The target was a plasmid stabilization system protein from Chloroflexota.

Target sequence: MRPSRRYRFIFAPVTREHLAAIDRQYHGLIRDVLETQLRFEPLVAVRNRQPLKRPILGAEWKIRFGPGNRFRVFYRVDEGEGSVYILAIGEKRGNTLWIGGEEIVT

Starting antibody Fv, numbered sequentially along each chain: VH: EVQLVESGGGLVQPGGSLRLSCSASGFTFLINDIHWVRQVPGKGLVWISFTYDPKIAIAYADSVRGRFIISRDNAKNTLYLEMNNLRGEDTAVYYCARDSPEGVDWGQGTLVTVSS VL: DIQLTQSPDSLAVSLGERATINCKSSQSVFDSDDDDEDLNWYQQRPGQPPRLLIHWVSKRASGVPDRFSGSGFGTDFTLTITSLQAEDVAIYYCQQEHGEVYTFGQGTKLEIK

Backbone model:
Amino acid sequence: MRPSRRYRFIFAPVTREHLAAIDRQYHGLIRDVLETQLRFEPLVAVRNRQPLKRPILGAEWKIRFGPGNRFRVFYRVDEGEGSVYILAIGEKRGNTLWIGGEEIVT
Amino acid sequence: EVQLVESGGGLVQPGGSLRLSCSASGFTFLINDIHWVRQVPGKGLVWISFTYDPKIAIAYADSVRGRFIISRDNAKNTLYLEMNNLRGEDTAVYYCARDSPEGVDWGQGTLVTVSS
Amino acid sequence: DIQLTQSPDSLAVSLGERATINCKSSQSVFDSDDDDEDLNWYQQRPGQPPRLLIHWVSKRASGVPDRFSGSGFGTDFTLTITSLQAEDVAIYYCQQEHGEVYTFGQGTKLEIK
């Protein structure tokens, strides 16, 4: 059995604004989910972590979590670098995705 | 091993009240939605409610809103469903379920019968 | 709220044959903003709690045999069971989540012919 690879996190600068639009009480949860789910197995599909059918904001993967699975983190992985690029952090409000305080309409 | 065990079911008269419990073990109770789902004997599954944080009900089905109260006690790893003003249509097996990255875990259910 | 309607309500299929169960939603389950399509299939054998078979339309849950498959998009979804076995006698439910609202189809009873 091999030890799990530990990926490095690289946050797109705009994610600072994305987090600012999410209630601070959930920032700890977001950090904990990234650590428990993306640090070692970011490319393993499970119920709440799936590859995207098409790229979203440059991401190839998503994870959903939190109350009512309302939070979304969109990411991609560079296996050669051993890096997880955190590209967007959003929140579902009803049926609408909000990122950085702006409603996403596609 | 994740385990969910429901209790508190039984016979109650229309208009009465009953509190169900769901005892949980084998996971971190604080970070998952825990749900109540019911099933009338011989019928289909109907979602009722879920909660995430202590003392917060996140959502209820319309059929139980205002009559049922979901809550949780994280120190006891227990989810509760307080059922008030019970009606014959509330007769069902009540399940608790956990939605997690690993899948969905279900308890075995507890029967509530609302009858004169 | 999204309503899910399954067809047929019941079916009888010979051992080793194929069973097909359809699920139609009243509105699209797909959300292009985040690529969500939270449409799932559950199996409930007599006297047992439900068991997750398929999630995300087509992904088998852990421990589910590959004779179970899911397909569909938007409003029309299908569960297919090939090489039917005696242990597959159960009621099958589609289920969806959209906007924190959870609904189940009415169920489809599968029997051995």

All structures and binding outcomes described here were computed by a prediction model, and none was measured experimentally.

## Heavy I31V and S100D, light D31K

Light Asp31, in CDR-L1, formed a salt bridge with target Lys92, while heavy Ile31 and Ser100 only grazed target Leu29 and Arg47, respectively. When the three mutations were introduced, the predicted complex was weaker. Light Lys31 lay against target Asn95, light Asp33 took over the bridge to Lys92 but lost its hydrogen bonds to target Thr106, and the heavy replacements added no contacts. A lysine may have been unwelcome beside Lys92, although its effect was not isolated.

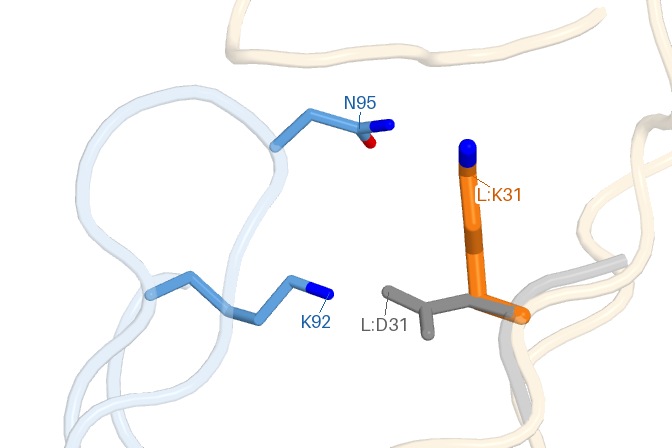
Light D31K near target Lys92 and Asn95, with the old side chain in gray, the new one in orange and target residues in blue. Here and below, any dashes link polar atoms that lie close in one sampled model; the text follows the consensus of the predictions, so the two can differ.

## Light F30H and D38M

In CDR-L1, Phe30 brushed target Lys53, and Asp38 both packed and paired with target Arg64. This variant's predicted engagement with the target faded. His30 remained peripheral, and Met38 kept the packing but could not form the salt bridge, suggesting that Arg64 needed a countercharge here.

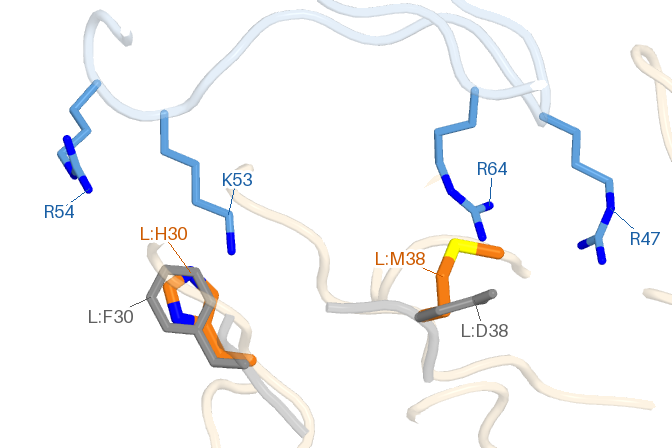
Light D38M and F30H with target Arg47, Lys53, Arg54 and Arg64.

## Heavy D99Y, light D31M

Two salt-bridging residues were replaced: heavy Asp99 in CDR-H3, paired with target Arg47, and light Asp31, paired with target Lys92. The variant showed essentially unchanged predicted binding. Heavy Tyr99 rested against Arg47 and light Met31 against target Asn95, while CDR-H3 gained backbone hydrogen bonds to Arg47 and target Asn48. These gains may have offset the lost bridges, neither of which appeared indispensable.

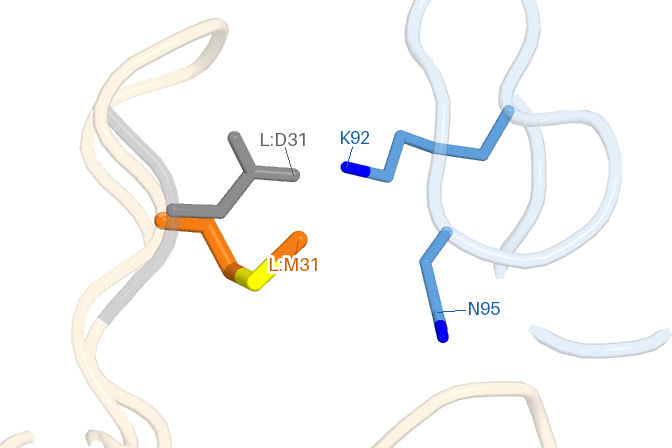
Light D31M with target Lys92 and Asn95.

## Light E97D, G99A and Y102H

In CDR-L3, Glu97 paired with target Arg64, the Gly99 backbone hydrogen-bonded to target Asn95, and Tyr102 skimmed target Gly68. According to the prediction, the variant bound far worse than the running best. The binder shifted: Asp97 paired with target Arg47 instead, Ala99 lost contact, and His102 only grazed Arg47. Several heavy-chain contacts with target Gly66 and Gly68 also disappeared. The original pose may have depended on glutamate's reach or glycine's flexibility.

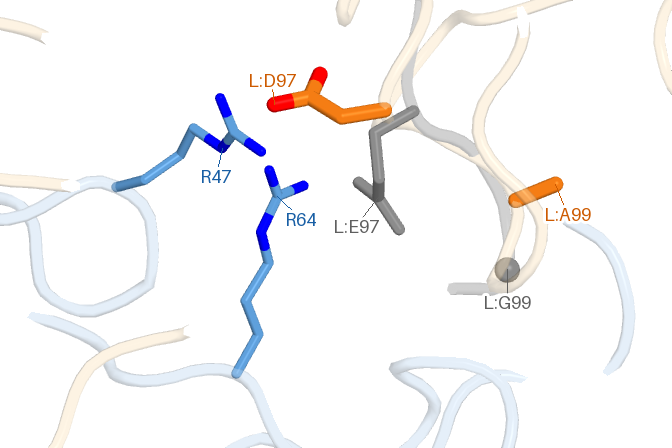
Light E97D and G99A with target Arg47 and Arg64, the old binder laid onto the new pose.

## Heavy Y52G and S100V

Heavy Tyr52, in CDR-H2, lay over target Gly66 and Pro67, whereas heavy Ser100 had little contact with target Arg47. The variant was predicted to bind much worse, and it could not be placed reliably on the target. Removing the ring plausibly left this loop without a packing partner, although the branched valine may also have disturbed CDR-H3.

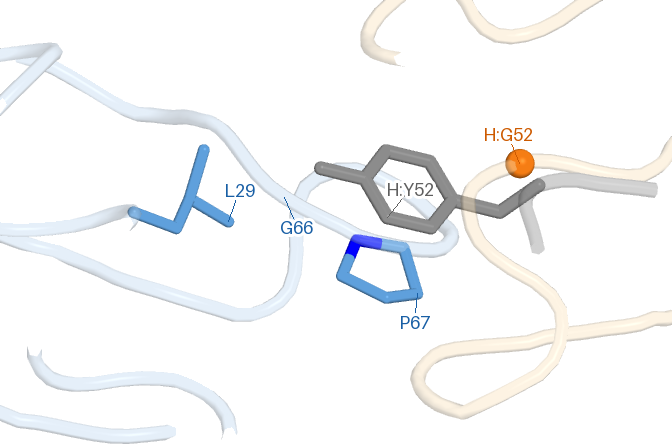
Heavy Y52G with target Leu29, Gly66 and Pro67, the variant laid onto the earlier design's pose.

## Heavy D99E, light D34E

Heavy Asp99 paired with target Arg47. Light Asp34 bridged target Arg72 and Lys92, packed against target Phe74 and reached target Lys62 through its backbone. With both acids lengthened, the modelled complex was tighter, and this variant became the running best. Light Glu34 formed salt bridges with Lys62, Arg72 and Lys92, while heavy Glu99 hydrogen-bonded to target Asn69. The extra methylene probably helped Glu34 span the basic cluster, but either mutation could have produced the gain. Both were carried forward.

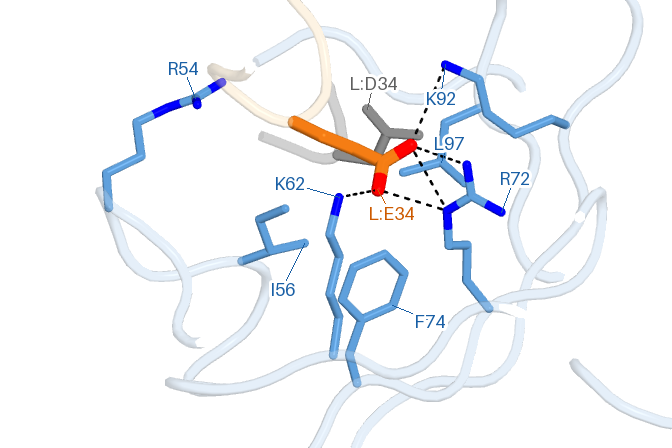
Light D34E among target Arg54, Ile56, Lys62, Arg72, Phe74, Lys92 and Leu97.

## Light D38Y, K59R and G99L

Light Asp38 now bridged target Arg47 and Arg64, Lys59 in CDR-L2 hydrogen-bonded to target Gln50, and the Gly99 backbone bonded to target Asn95. Predicted engagement fell sharply. Tyr38 made only glancing contacts, Arg59 moved against target Pro51, and Leu99 packed against target Gly94 and Asn95. Each position had given up a polar interaction, and losing the acid between two arginines was probably costly.

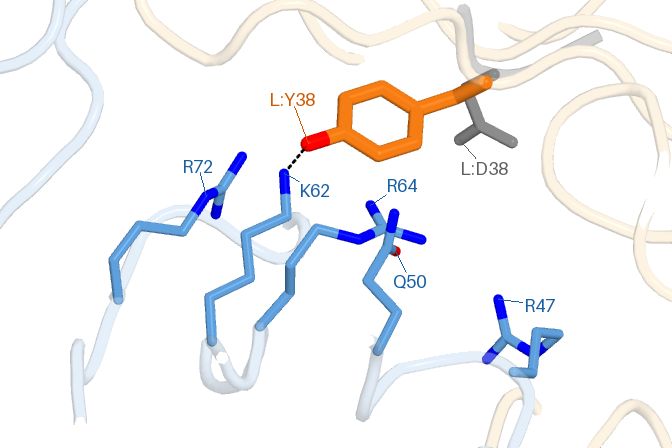
Light D38Y with target Arg47, Gln50, Lys62, Arg64 and Arg72.

## Heavy I56F and A57L, light D36R

In CDR-H2, Ile56 rested on target Tyr26 and Ala57 lay at the fringe of target Pro67 and Arg70. Light Asp36 paired with target Lys62. The variant showed far poorer predicted binding, with no dependable binding geometry. Reversing a charge beside Lys62 would be expected to cause repulsion, and the bulkier heavy residues may have added crowding.

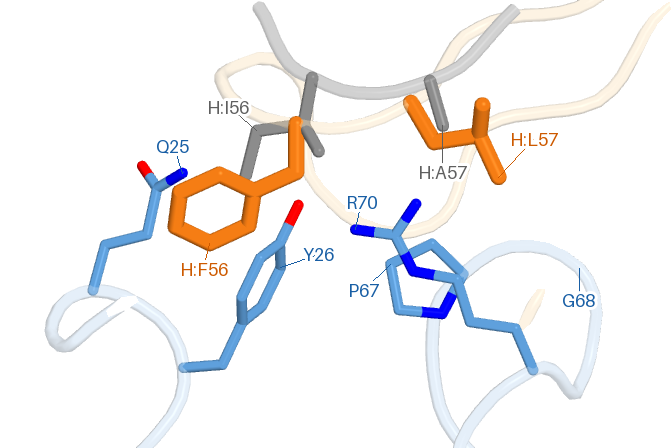
Heavy I56F and A57L with target Gln25, Tyr26, Pro67, Gly68 and Arg70.

## Heavy I56L and G103A, light D31E

Heavy Ile56 contacted target Tyr26, heavy Gly103 grazed target Arg47, and light Asp31 paired with target Lys92. The prediction placed this variant far below the running best. Yet heavy Leu56 packed against target Gln25 and Tyr26, and light Glu31 kept its bridge. Heavy Ala103 made no lasting contact, and backbone hydrogen bonds from heavy Ser100 and light Gly99 were lost. The contacts did not readily explain so large a decline.

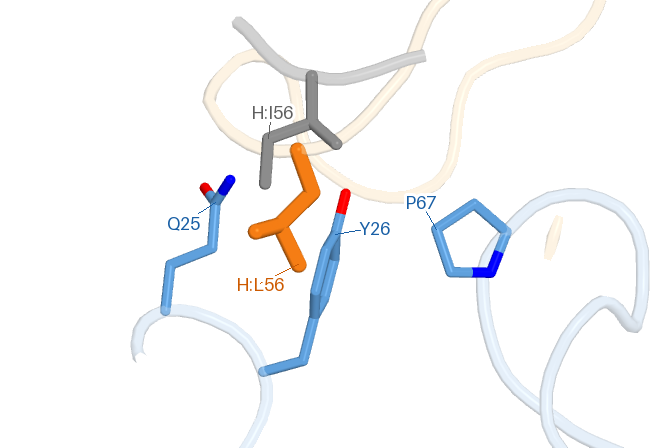
Heavy I56L with target Gln25, Tyr26 and Pro67.

## Heavy D33N and Y52H, light D35L

Heavy Asp33, in CDR-H1, touched target Pro67 and hydrogen-bonded to the target Gly68 backbone. Heavy Tyr52 covered target Gly66 and Pro67, and light Asp35 paired with target Arg54. The variant was predicted to bind about as well, and was not kept. Heavy Asn33 added hydrogen bonds to the Gly66 backbone and target Asn69, heavy His52 preserved the ring contacts, and light Leu35 lay along target Lys53 and Arg54. The new bonds may have balanced the lost salt bridge.

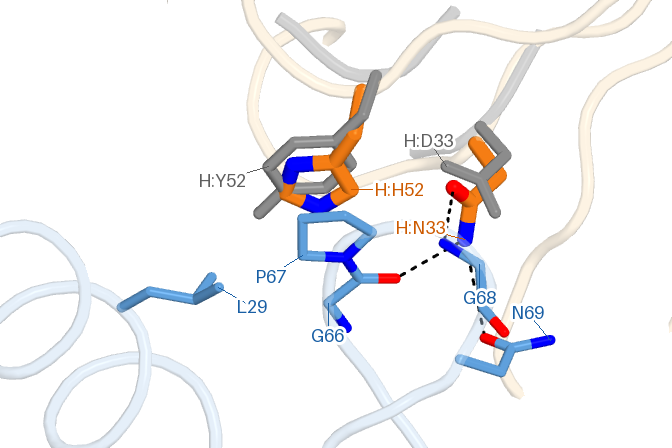
Heavy D33N and Y52H with target Leu29 and the Gly66 to Asn69 loop.

## Heavy E102K, light D33N and D38Y

Heavy Glu102 made slight contact with target Gln37, Val46 and Arg47. Light Asp33 packed against target Leu97 and bonded to its backbone, while light Asp38 bridged Arg47 and target Arg64. With these mutations, the computed complex was much weaker. Heavy Lys102 touched Val46, and light Asn33 kept only the packing. Light Tyr38 hydrogen-bonded to target Lys62 and Arg72, but this apparently could not compensate for removing three acids from beside a basic surface.

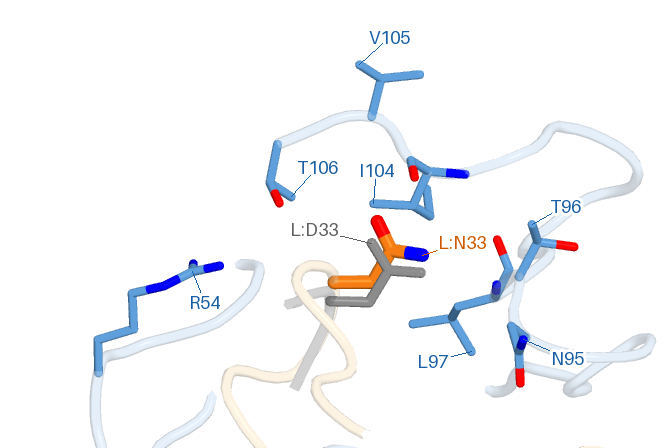
Light D33N with target Arg54, Asn95 to Leu97, and Ile104 to Thr106.

## Light D33T and H98Q

Light Asp33 contacted target Leu97, and light His98, in CDR-L3, packed against and hydrogen-bonded to target Asn95. Predicted engagement held steady, leaving the running best unchanged. Thr33 lost the backbone bond but spread its packing across target Leu97, Ile104 and Thr106, while Gln98 retained only packing on Asn95. Position 33 therefore seemed able to do without a charge.

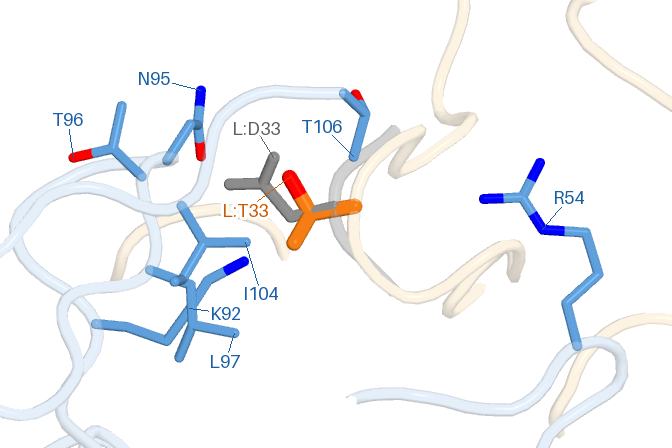
Light D33T with target Arg54, Lys92, Asn95 to Leu97, Ile104 and Thr106.

## Light D35E and D38Q

Light Asp35 paired with target Arg54, and light Asp38 with target Arg47 and Arg64. The variant showed much poorer predicted binding, and its placement was too uncertain to assign contacts. Since position 35 had tolerated leucine, whereas every variant lacking Asp38 had declined, neutralizing position 38 was the likelier cause.

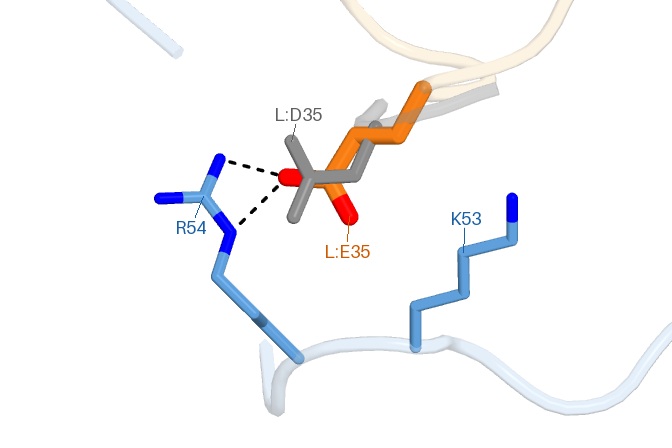
Light D35E with target Lys53 and Arg54.

## Heavy S100R, light D33N

The heavy Ser100 backbone hydrogen-bonded to target Asn48, and light Asp33 engaged target Leu97. According to the prediction, the variant bound far worse than the running best. Heavy Arg100 found no stable partner, although light Asn33 bonded to the backbones of target Leu97 and Ile104. A large cation near target Arg47 may have been responsible, but Asn33 had now appeared in two steep declines and could not be excluded.

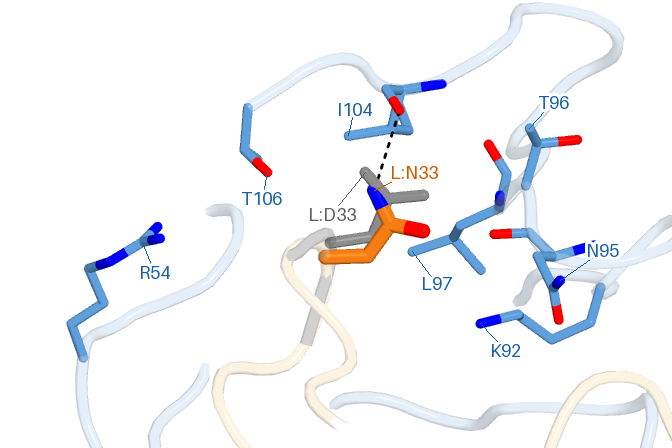
Light D33N with target Arg54, Lys92, Asn95 to Leu97, Ile104 and Thr106.

## Heavy D33N, light D33I and Y102W

Heavy Asp33 contacted target Pro67 and Gly68, light Asp33 contacted target Leu97, and light Tyr102 lay at the edge of Gly68. The variant was predicted to bind better and became the running best, with all three mutations retained. Heavy Asn33 hydrogen-bonded to target Asn69 and the Gly66 and Gly68 backbones, probably because its amide could donate bonds as well as accept them. Light Ile33 packed against target Leu97, Ile104 and Thr106, a largely nonpolar patch suited to an aliphatic side chain. Light Trp102 made no persistent contact, though nearby light Glu97 gained interactions with target Arg47 and Asn69. The individual contributions remained unresolved.

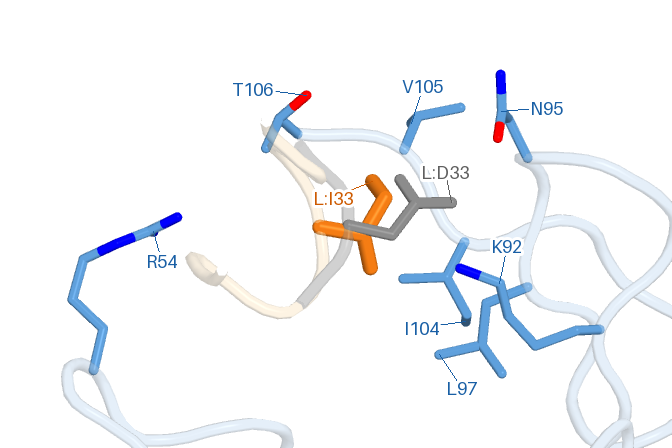
Light D33I with target Arg54, Lys92, Asn95, Leu97, and Ile104 to Thr106.

## Heavy Y52F, light S32K

Heavy Tyr52 covered target Gly66 and Pro67, and the light Ser32 backbone bonded to target Arg54. With both mutations, the predicted complex was about as tight, and the running best stood. Heavy Phe52 kept the same packing, suggesting that the ring mattered more than the hydroxyl. Light Lys32 only skimmed Arg54 and target Thr106.

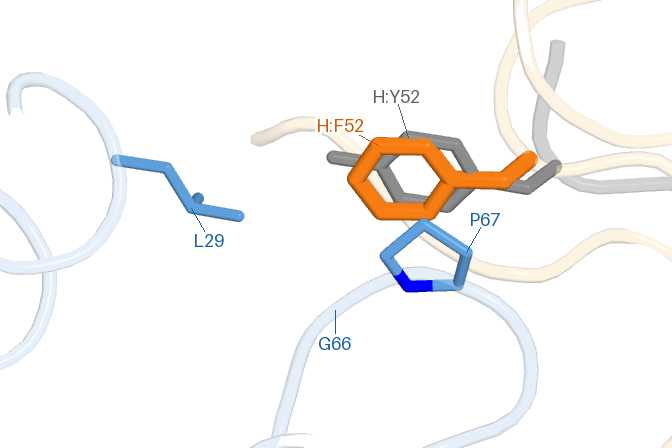
Heavy Y52F with target Leu29, Gly66 and Pro67.

## The resulting design

The best design overall carried heavy D33N and D99E with light D33I, D34E and Y102W. Its interface was modelled with confidence, and its predicted binding was far better than that of the starting antibody.

Final sequence: VH: EVQLVESGGGLVQPGGSLRLSCSASGFTFLINNIHWVRQVPGKGLVWISFTYDPKIAIAYADSVRGRFIISRDNAKNTLYLEMNNLRGEDTAVYYCARESPEGVDWGQGTLVTVSS VL: DIQLTQSPDSLAVSLGERATINCKSSQSVFDSIEDDEDLNWYQQRPGQPPRLLIHWVSKRASGVPDRFSGSGFGTDFTLTITSLQAEDVAIYYCQQEHGEVWTFGQGTKLEIK

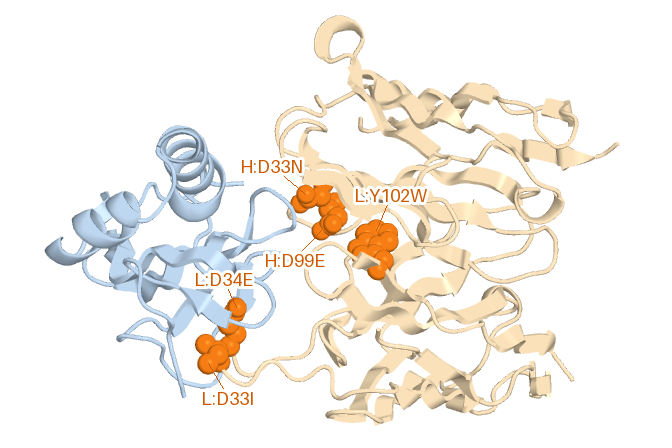
The whole final complex, with the target in pale blue, the binder in pale orange and side chains that differ from the start as orange spheres.

Although mutations were always tested in combination, the predictions broadly favored light-chain acids facing the target's basic residues: Asp38 and Glu97 at Arg47 and Arg64, Glu34 among Lys62, Arg72 and Lys92, and Asp36 at Lys62. Asp38 had the most consistent support, whereas light Asp31 and Asp35 appeared more replaceable. At light position 33, the predictions favored a branched, nonpolar side chain against target Leu97, Ile104 and Thr106.

On the heavy chain, they favored polar partners and a flat ring for the target's Gly66 to Asn69 loop, supplied by Asn33, Glu99 and an aromatic residue at position 52. The changes to avoid were those that accompanied predicted losses: neutralizing light Asp38, adding positive charge at light 31 or 36 or heavy 100 or 102, placing asparagine at light 33, removing the heavy 52 ring, and replacing heavy Ser100, heavy Ile56 or light Gly99.